Substitutions in an antibody Fv against a Clostridium septicum Mga helix-turn-helix protein

Target sequence: MFKENLLESSEKIEIEILKTLYINNGNFSKYNFCNELHISFPTLKLYIKNINMMFSNHCNGQASIHIIKETILLKYKTDISLDNFISIYRKFIKI

Starting Fv: VH: EVQLVESGGGLVKPGGSLKLSCTASGFTFSTYAMSWVRQTPEKRLEWVAFILNDGGNSYYPDTVKGRFTISRDNAENTLYLQMSSLKSEDTAIYYCARERQGDADYWGLGTTLTVSS VL: DIQMTQSPSSLSASLGGRVTITCKASQDVREYLAWYQHKPGKGPRLLIHYASELAPGIPSRFSGSGSGRDYSFSISNLEPEDVATYYCLQVYDDMSFGAGTKLELK

Folding the sequences together gives this model.
């Protein structure tokens, strides 16, 4: 898709994390994220912090990502489609 | 239309082994984390195993660690619990549960394990 | 290991009435707390998750609240189908259940 191919590297990774968590119904392995994204766990934590700040600041805490042991957990309050969920996030990442 | 059907329970002597199965239908099994939870004769609920959607990561409480193994076959929509070195304290009804956003949102009817001399 | 102290252990109430059940966690569970209904011969049924959010298809006469270590669950307009045992569950660190509350009608 043309717009996604033009996104900055960090924003593309943030969207990939959200999509992966949504498709897997809110639970995904921290190790699989690090391996698949080719990043360290401290770097993954930074991406998660950024995602959580965007939802907290702009979406009334509608969604949040948590690290519980070896699991990355996505919580969101509204049953919405993947496209709409990603669209909400995209509105706030200034691209 | 979500269904989880446990099987394989029975009577086992202490020190024995048993494998439970859970067949899933009505949802895309391979995209959900799964868990086993048991209800003791005292009516307490206890988590006993958790496995991520791809089977690559599994977790256990200390009470069963090293004796129980959770596994899954995503091609057959089936969750397993291999239990060994069984103790009388393992007597319980064992439930298969689907995990969504960290919550067990659908549970089976359970299968009963009795560990008795 | 987070201990969940659920009270009361049993209670009896009249049709159409209201009951409240509490759970206290041994540490902050950040609202990662769920409430389940369990009837004999059936699997547990998720009623409330994230402390206060109704699960899909659950009537609004069920409610949950709380934060930190202190959580409450209430049923209003009690019906005969509400006779069950109710459990809280924290999912913040591992999973640990309260001991359960058996609800009976007078």
């Amino acid at each position: 898709m043309f717009k996604e191919n033009l996104l900055e590297s960090s924003e593309k990774i943030e969207i990939e994390i959200l999509k992966t968590l949504y498709i897997n119904n809110g639970n995904f392995s921290k190790y699989n994220f690090c391996n698949e994204l080719h990043i360290s766990f401290p770097t993954l934590k930074l991406y998660i912090k950024n995602i959580n700040m965007m939802f907290s600041n702009h979406c009334n805490g509608q969604a949040s990502i948590h690290i519980i042991k070896e699991t990355i957990l996505l919580k969101y309050k509204t049953d919405i489609s993947l496209d709409n969920f990603i669209s909400i996030y995209r509105k706030f990442i200034k691209i | 239309e979500v269904q989880l059907v446990e099987s394989g329970g029975g009577l086992v002597k202490p020190g024995g082994s048993l494998k439970l199965s859970c067949t899933a239908s009505g949802f895309t099994f391979s995209t959900y984390a799964m868990s086993w939870v048991r209800q003791t004769p005292e009516k307490r609920l206890e988590w006993v195993a958790f496995i991520l959607n791809d089977g690559g990561n599994s977790y256990y409480p200390d009470t069963v660690k090293g004796r129980f193994t959770i596994s899954r076959d995503n091609a057959e929509n089936t969750l397993y619990l291999q239990m060994s070195s069984l103790k009388s304290e393992d007597t319980a009804i064992y439930y298969c549960a689907r995990e969504r956003q960290g919550d067990a949102d659908y549970w089976g009817l359970g299968t009963t394990l009795t560990v008795s001399s | 290991d987070i201990q969940m102290t659920q009270s009361p252990s049993s209670l009896s109430a009249s049709l159409g009435g209201r009951v409240t059940i509490t759970c206290k966690a041994s540490q902050d569970v950040r609202e990662y707390l769920a409430w389940y209904q369990h009837k004999p011969g059936k699997g547990p049924r998720l009623l409330i998750h994230y402390a206060s959010e109704l699960a899909p298809g659950i009537p609004s006469r069920f409610s949950g609240s709380g934060s930190g270590r202190d959580y409450s669950f209430s049923i209003s307009n009690l019906e005969p189908e509400d006779v069950a045992t109710y459990y809280c569950l924290q999912v913040y660190d591992d999973m640990s259940f309260g001991a359960g509350t058996k609800l009976e009608l007078k």

The target is the M protein trans-acting positive regulator (Mga) HTH domain-containing protein of Clostridium septicum, possibly just one domain of it. The site combines the stretch from Ile23 to Asn32 with the strands and loops from Gly61 to Asp79. It is largely polar, with several asparagines and lysines alongside the nonpolar Ile68 and Leu73. The heavy chain covers the first stretch, and both chains reach the second.

Binder residues carry H: or L: for the heavy or light chain, and target residues have no prefix. Numbering is sequential along each chain, not by an antibody scheme. All structures and binding outcomes here are computed, and none has been checked by experiment. Each mutant is made from, and compared with, the best design so far.

1. H:Tyr32→Asn changes a CDR-H1 residue that hydrogen-bonds to Asn25 and rests against it. It would seem that the substitution leaves predicted affinity lower. The mutant cannot be placed reliably on the target, so its contacts are unknown. Asparagine can still form hydrogen bonds, but probably lacks the reach and flat surface of the ring. The tyrosine stays.

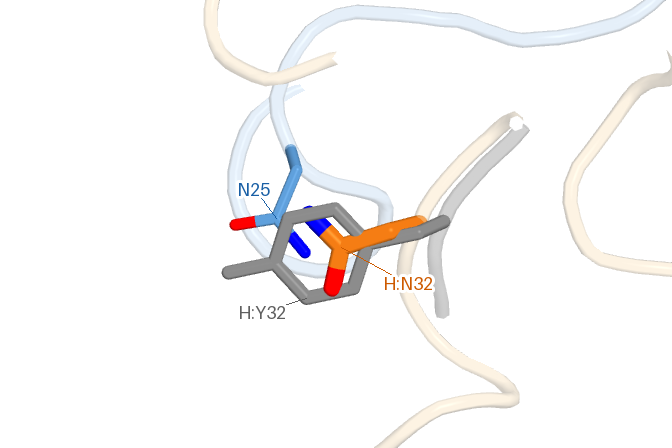
H:Tyr32→Asn is shown beside Asn25, with the old side chain gray, the new one orange and target residues blue, as in all the close-ups. In every panel, a dashed line is a polar contact in that particular model; some don't hold up in repeat predictions, and the text doesn't count them.

2. H:Glu99→Asn alters a CDR-H3 residue that only grazes Asn25 and Asn27. The substitution makes predicted binding stronger and is carried forward. The asparagine itself just brushes Asn27, but the H:Gly102 backbone now hydrogen-bonds to that residue, and H:Asn53 gains packing on Asn24 and a hydrogen bond to its backbone. The benefit looks indirect: a shorter, neutral side chain may let the neighboring loops settle against the target.

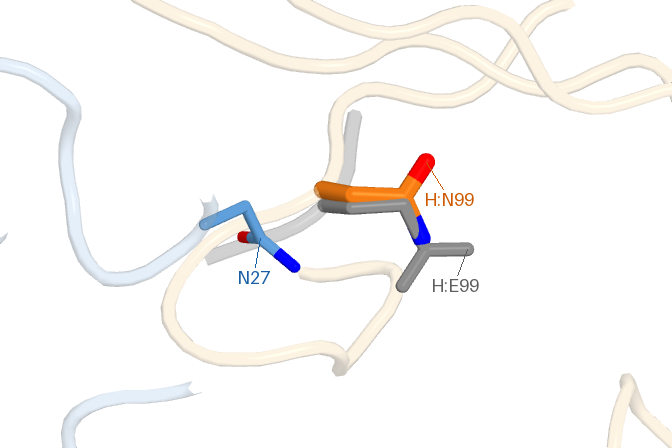
H:Glu99→Asn is shown with Asn27.

3. H:Arg100→Leu replaces a CDR-H3 side chain that lies against Asn25 and hydrogen-bonds to Tyr76. The swap is expected to leave an equally good binder, and it is not adopted. Leucine keeps the Asn25 contact and gives up the hydrogen bond. Elsewhere, L:Tyr50 gains contact with Lys77 and L:Tyr32 leaves Ile68. The arginine's charged tip appears to add little beyond what its aliphatic stem provides.

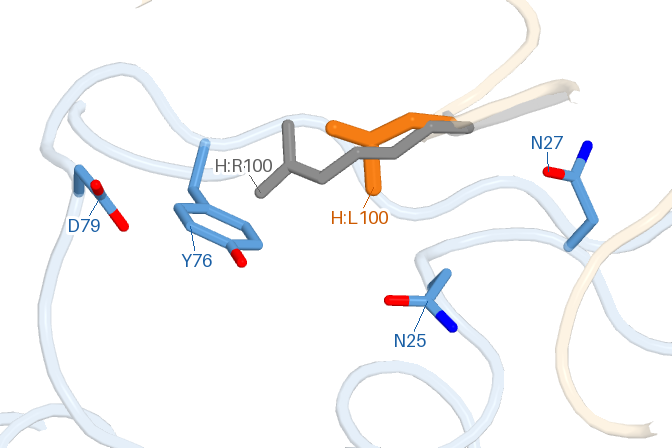
H:Arg100→Leu is shown with Asn25, Asn27, Tyr76 and Asp79.

4. H:Tyr59→Phe removes the hydroxyl from a CDR-H2 residue in glancing contact with Glu70. Predicted binding holds, and the tyrosine is retained. The phenylalanine lies against Lys69 and Glu70, and L:Tyr50 again picks up Lys77, while L:Tyr32 loses Ile68 and Leu73. These gains and losses may simply cancel.

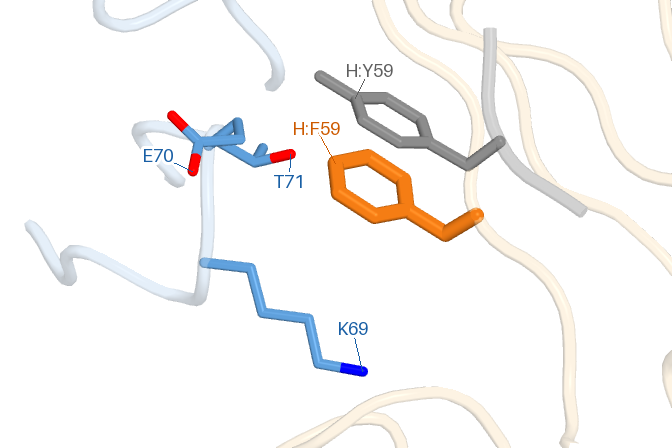
H:Tyr59→Phe is shown with Lys69, Glu70 and Thr71.

5. H:Tyr32→Asp returns to the ring that packs and hydrogen-bonds with Asn25. This mutant is predicted to bind far more loosely and is dropped. As with asparagine, no dependable bound structure emerges. Both short side chains give up the aromatic surface, and aspartate may also pay for bringing a charge into the interface.

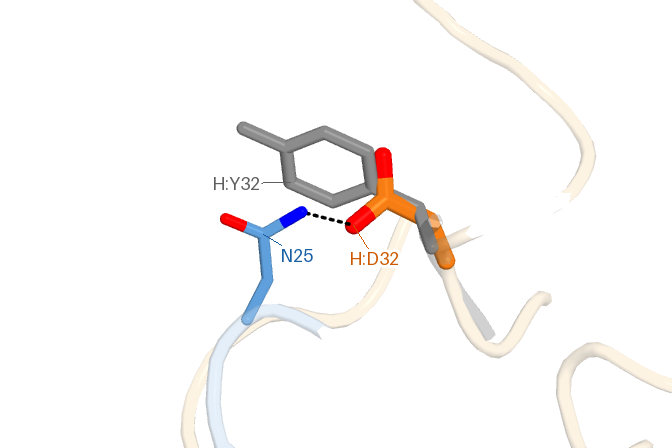
H:Tyr32→Asp is shown with Asn25.

6. L:Tyr32→Phe changes a CDR-L1 residue that hydrogen-bonds to His66 and sits against His66, Ile68, Leu73 and Lys75. It would seem that the substitution leaves computed affinity higher, and it joins the best design so far. The ring keeps His66, Leu73 and Lys75, but loses Ile68 and the hydrogen bond. H:Asn53 meanwhile trades its Asn24 packing for a hydrogen bond to the Asn27 backbone. A plain ring plausibly suits this partly nonpolar patch, where a hydroxyl may cost more to strip of water than its bond repays.

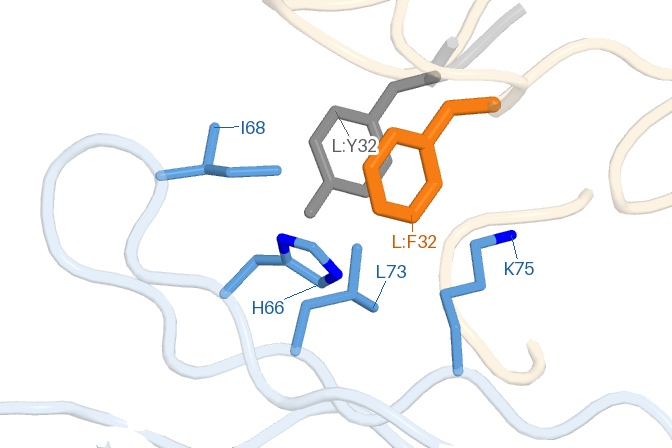
L:Tyr32→Phe is shown with His66, Ile68, Leu73 and Lys75.

7. L:Glu53→Ser shortens a CDR-L2 side chain that rests on Lys77 without forming a salt bridge. The change makes modelled binding stronger and is kept. Serine hydrogen-bonds to the Lys77 backbone, and L:Tyr50 gains a hydrogen bond to Ser64 and contact with Tyr76. The heavy chain gives up hydrogen bonds from H:Asn53 to the Asn24 and Asn27 backbones and from H:Asn57 to Ser29. The smaller residue probably lets CDR-L2 sit closer, outweighing those losses.

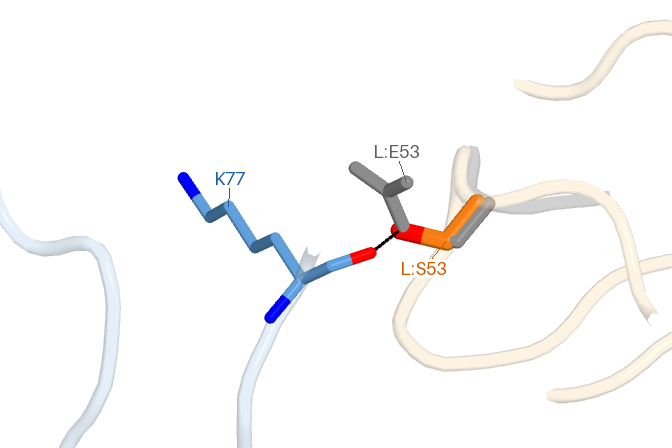
L:Glu53→Ser is shown with Lys77.

8. L:Ser53→Arg replaces the serine that has just formed a hydrogen bond to the Lys77 backbone. Swapping in arginine is expected to leave a weaker binder, so serine stays. The arginine lies against Lys77, bringing like charges together, and L:Tyr50 loses its new contacts with Ser64 and Tyr76. Repulsion probably contributes, but size may matter too, since L:Tyr50 also lacks those contacts when the long glutamate is here.

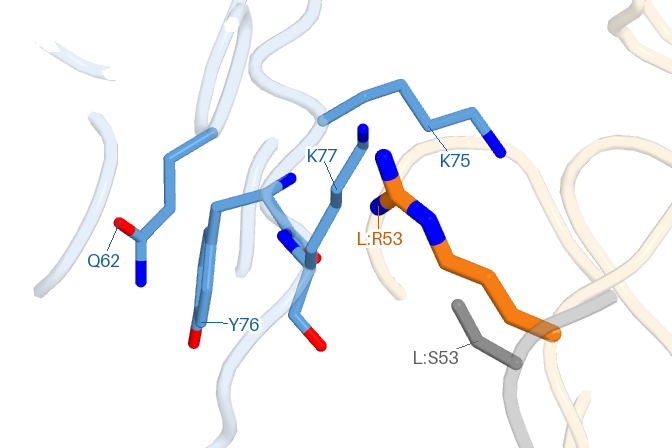
L:Ser53→Arg is shown with Gln62, Lys75, Tyr76 and Lys77.

9. L:Ser52→Asp changes the adjacent CDR-L2 residue, which has no lasting contact with the target. Predicted binding improves, and the aspartate is carried forward. It forms a salt bridge with Lys77, and L:Tyr92 gains contact with His66. The L:Ser53 hydrogen bond to Lys77 disappears, as does a salt bridge between H:Arg100 and Asp79. The likely gain is a well-placed charge: an acid at L:52 pairs with the lysine, which the glutamate at L:53 does not manage.

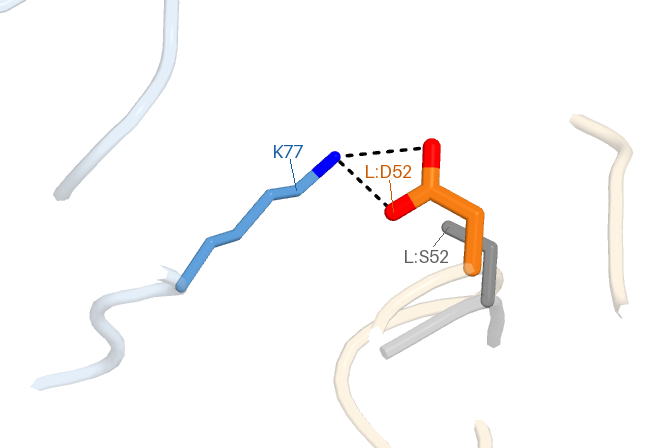
L:Ser52→Asp is shown with Lys77.

10. L:Tyr50→Leu replaces a CDR-L2 ring that hydrogen-bonds to Ser64 and lies along Lys75, Tyr76 and Lys77. The mutant is predicted to bind more loosely and is set aside. Leucine touches the same stretch but cannot bond to Ser64. L:Phe32 also loses Leu73, and L:Tyr92 its packing on His66. The tyrosine may help seat the whole light chain, although this substitution cannot separate the roles of ring and hydroxyl.

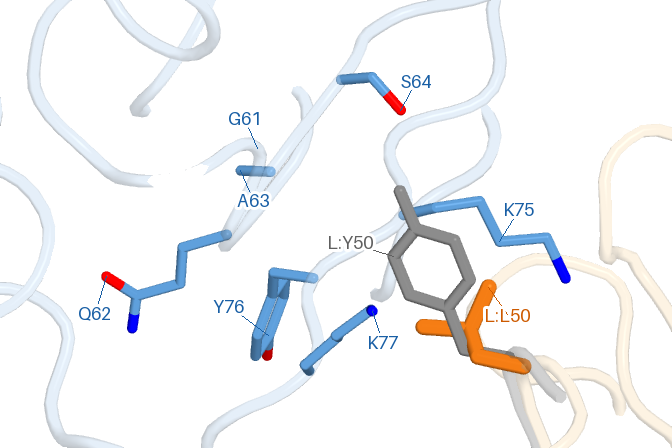
L:Tyr50→Leu is shown with Gly61 to Ser64 and Lys75 to Lys77.

11. L:Asp93→Asn neutralizes a CDR-L3 residue that only skims Ile68 and Lys69. It would seem that the substitution leaves predicted affinity where it was, and the aspartate is retained. Asparagine makes faint contact with Ile68 alone. The charge probably matters little because it is not paired with Lys69, whose partner is the neighboring L:Asp94.

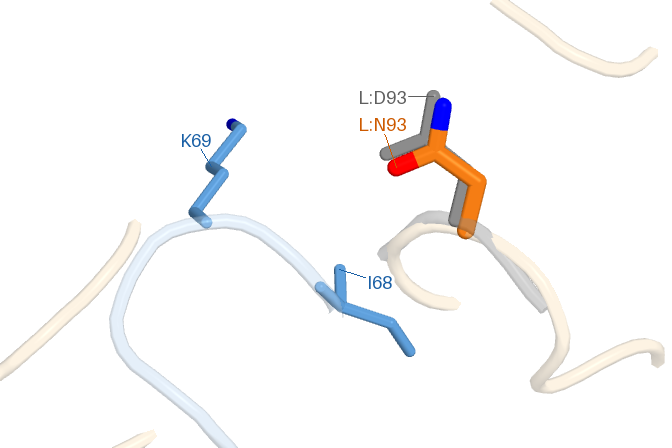
L:Asp93→Asn is shown with Ile68 and Lys69.

12. H:Gly102→Tyr adds a large side chain to a CDR-H3 residue whose backbone hydrogen-bonds to Asn27. This makes predicted binding much weaker, and glycine stays. The ring reaches Thr71 and Leu73, and H:Arg100 regains Asp79, but the backbone bond is gone. So are the L:Glu31 salt bridge with Lys77, the L:Tyr50 bond to Ser64 and the L:Tyr92 packing on His66. Glycine likely permits a close approach or a loop shape that tyrosine prevents, with effects that spread to the light chain.

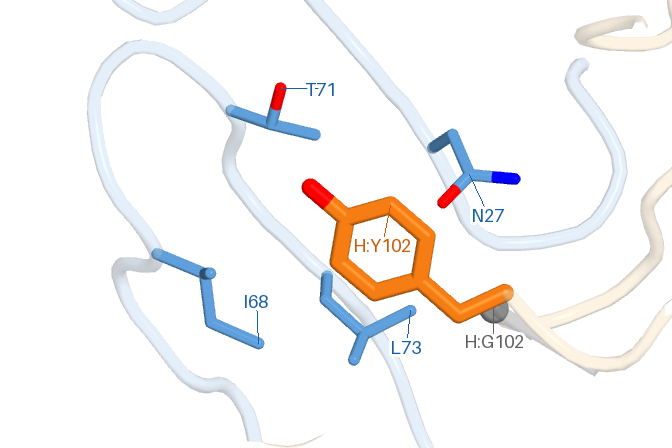
H:Gly102→Tyr is shown with Asn27, Ile68, Thr71 and Leu73.

13. H:Leu52→Trp enlarges a CDR-H2 residue that sits against Ser29 and Thr71. Swapping in tryptophan is expected to leave a much weaker binder, and it is discarded. The indole keeps both contacts and adds Asn27 and Phe28, while H:Arg100 picks up Asp79 and L:Phe32 picks up Ile68. However, H:Tyr59 shifts its packing from Lys69 to Glu70 and loses the hydrogen bonds it now makes to Thr71 and the Glu70 backbone. The extra bulk seems to dislodge a well-placed neighbor.

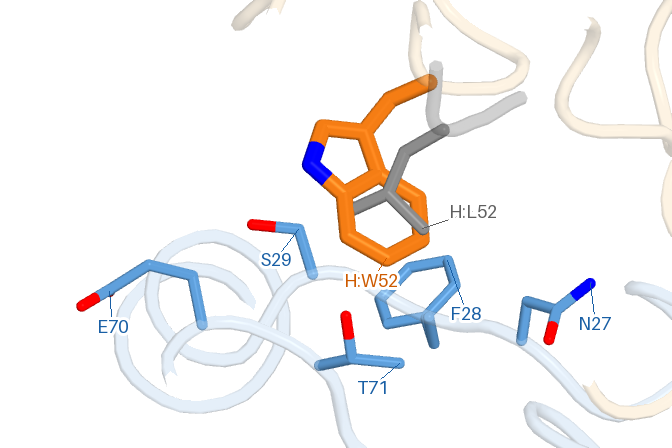
H:Leu52→Trp is shown with Asn27, Phe28, Ser29, Glu70 and Thr71.

14. H:Ala33→Ser adds a hydroxyl to a CDR-H1 residue that rests on Asn27. Modelled binding holds, and alanine is retained. Serine touches Asn27 only lightly and finds no hydrogen-bond partner on the target. H:Tyr59 packs against Thr71 instead of bonding to it, and H:Arg100 pairs with Asp79. Serine is probably close enough to alanine in size to fit.

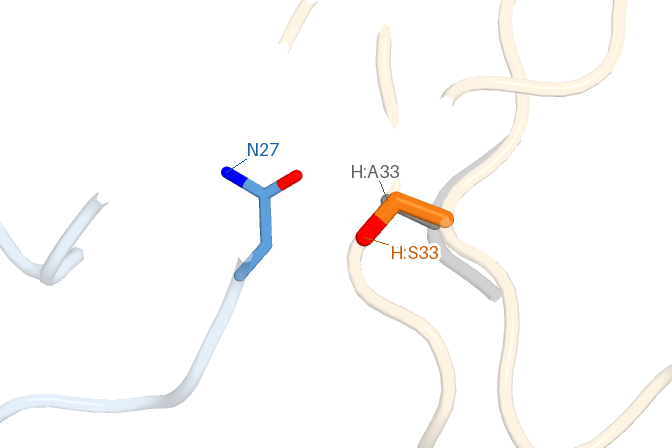
H:Ala33→Ser is shown with Asn27.

15. H:Ala33→Leu puts a larger, branched side chain in place of the same methyl group against Asn27. This mutant is predicted to bind far more loosely and is not kept. Leucine still contacts Asn27, H:Asn53 bonds to the Asn27 backbone and L:Asp93 pairs with Lys69. But H:Leu52 and H:Tyr59 both lose their hold on Thr71, and L:Glu31 loses Lys77. With alanine and serine both tolerated, the likely problem is lack of room.

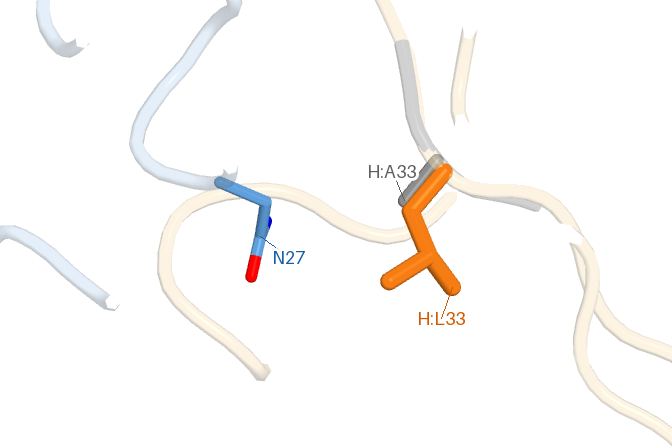
H:Ala33→Leu is shown with Asn27.

16. L:Asp93→Phe revisits the residue at the fringe of Ile68 and Lys69. It would seem that the substitution leaves computed affinity unchanged, so aspartate stays. The ring merely brushes Ile68, H:Tyr59 gains packing on Glu70, and L:Asp94 loses its salt bridge with Lys69 at no evident net cost. Acid, amide and aromatic all fare alike, which suggests that this position lies largely outside the interface.

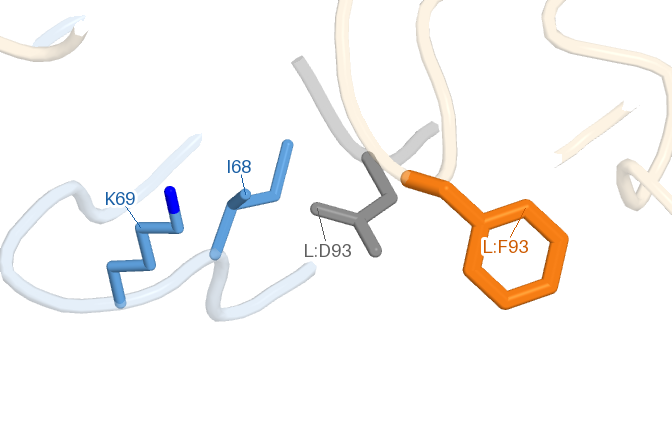
L:Asp93→Phe is shown with Ile68 and Lys69.

17. H:Asn57→Lys places a positive charge on a CDR-H2 residue that lies against Glu70. The substitution makes predicted binding weaker and is dropped. Lysine contacts Tyr31 and Glu70 but forms no salt bridge with the glutamate, while H:Arg100 regains Asp79. The contacts do not explain the decline, though an unpaired charge on a flexible side chain could be unfavorable.

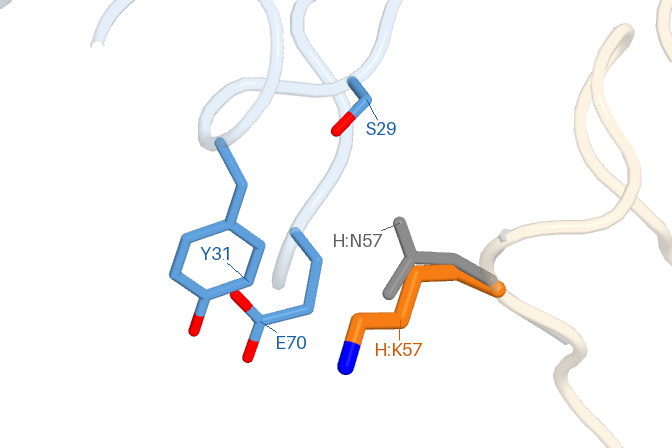
H:Asn57→Lys is shown with Ser29, Tyr31 and Glu70.

The best design overall is mutant 9, which carries H:Glu99→Asn + L:Tyr32→Phe + L:Glu53→Ser + L:Ser52→Asp. It is predicted to bind far better than the starting Fv, and its interface is modelled with confidence.

Final Fv: VH: EVQLVESGGGLVKPGGSLKLSCTASGFTFSTYAMSWVRQTPEKRLEWVAFILNDGGNSYYPDTVKGRFTISRDNAENTLYLQMSSLKSEDTAIYYCARNRQGDADYWGLGTTLTVSS VL: DIQMTQSPSSLSASLGGRVTITCKASQDVREFLAWYQHKPGKGPRLLIHYADSLAPGIPSRFSGSGSGRDYSFSISNLEPEDVATYYCLQVYDDMSFGAGTKLELK

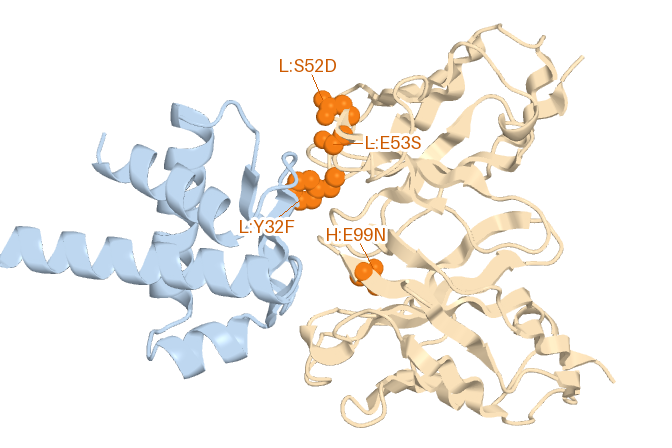
The whole final complex is shown with the target pale blue, the binder pale orange and the side chains that differ from the start as orange spheres.

Around Asn25 and Asn27, the predictions favor a close fit by the heavy chain: tyrosine at H:32, alanine or serine at H:33, neutral asparagine at H:99 and glycine at H:102. Leucine at H:52 covers Ser29 and Thr71, beside an aromatic residue at H:59, where phenylalanine is tested only before the tyrosine gains its hydrogen bonds. H:Gln101 links Asn25 with Lys75 and Tyr76, and H:Asp103 pairs with Lys75. Both look central, but neither is varied.

On the light chain, the predictions favor phenylalanine at L:32 against His66, Leu73 and Lys75, and tyrosine at L:50 reaching Ser64. Lys77 is best met by aspartate at L:52, alongside the existing L:Glu31, with a small serine at L:53. L:93 and H:100 tolerate the replacements tried, and the salt bridge from H:Arg100 to Asp79 comes and goes without tracking predicted binding.

The predictions argue against short polar residues at H:32, leucine at L:50, a long charged side chain at L:53 and lysine at H:57. They also weigh heavily against added bulk at H:33, H:52 and H:102, where a larger side chain can touch as much of the target or more while costing the contacts around it.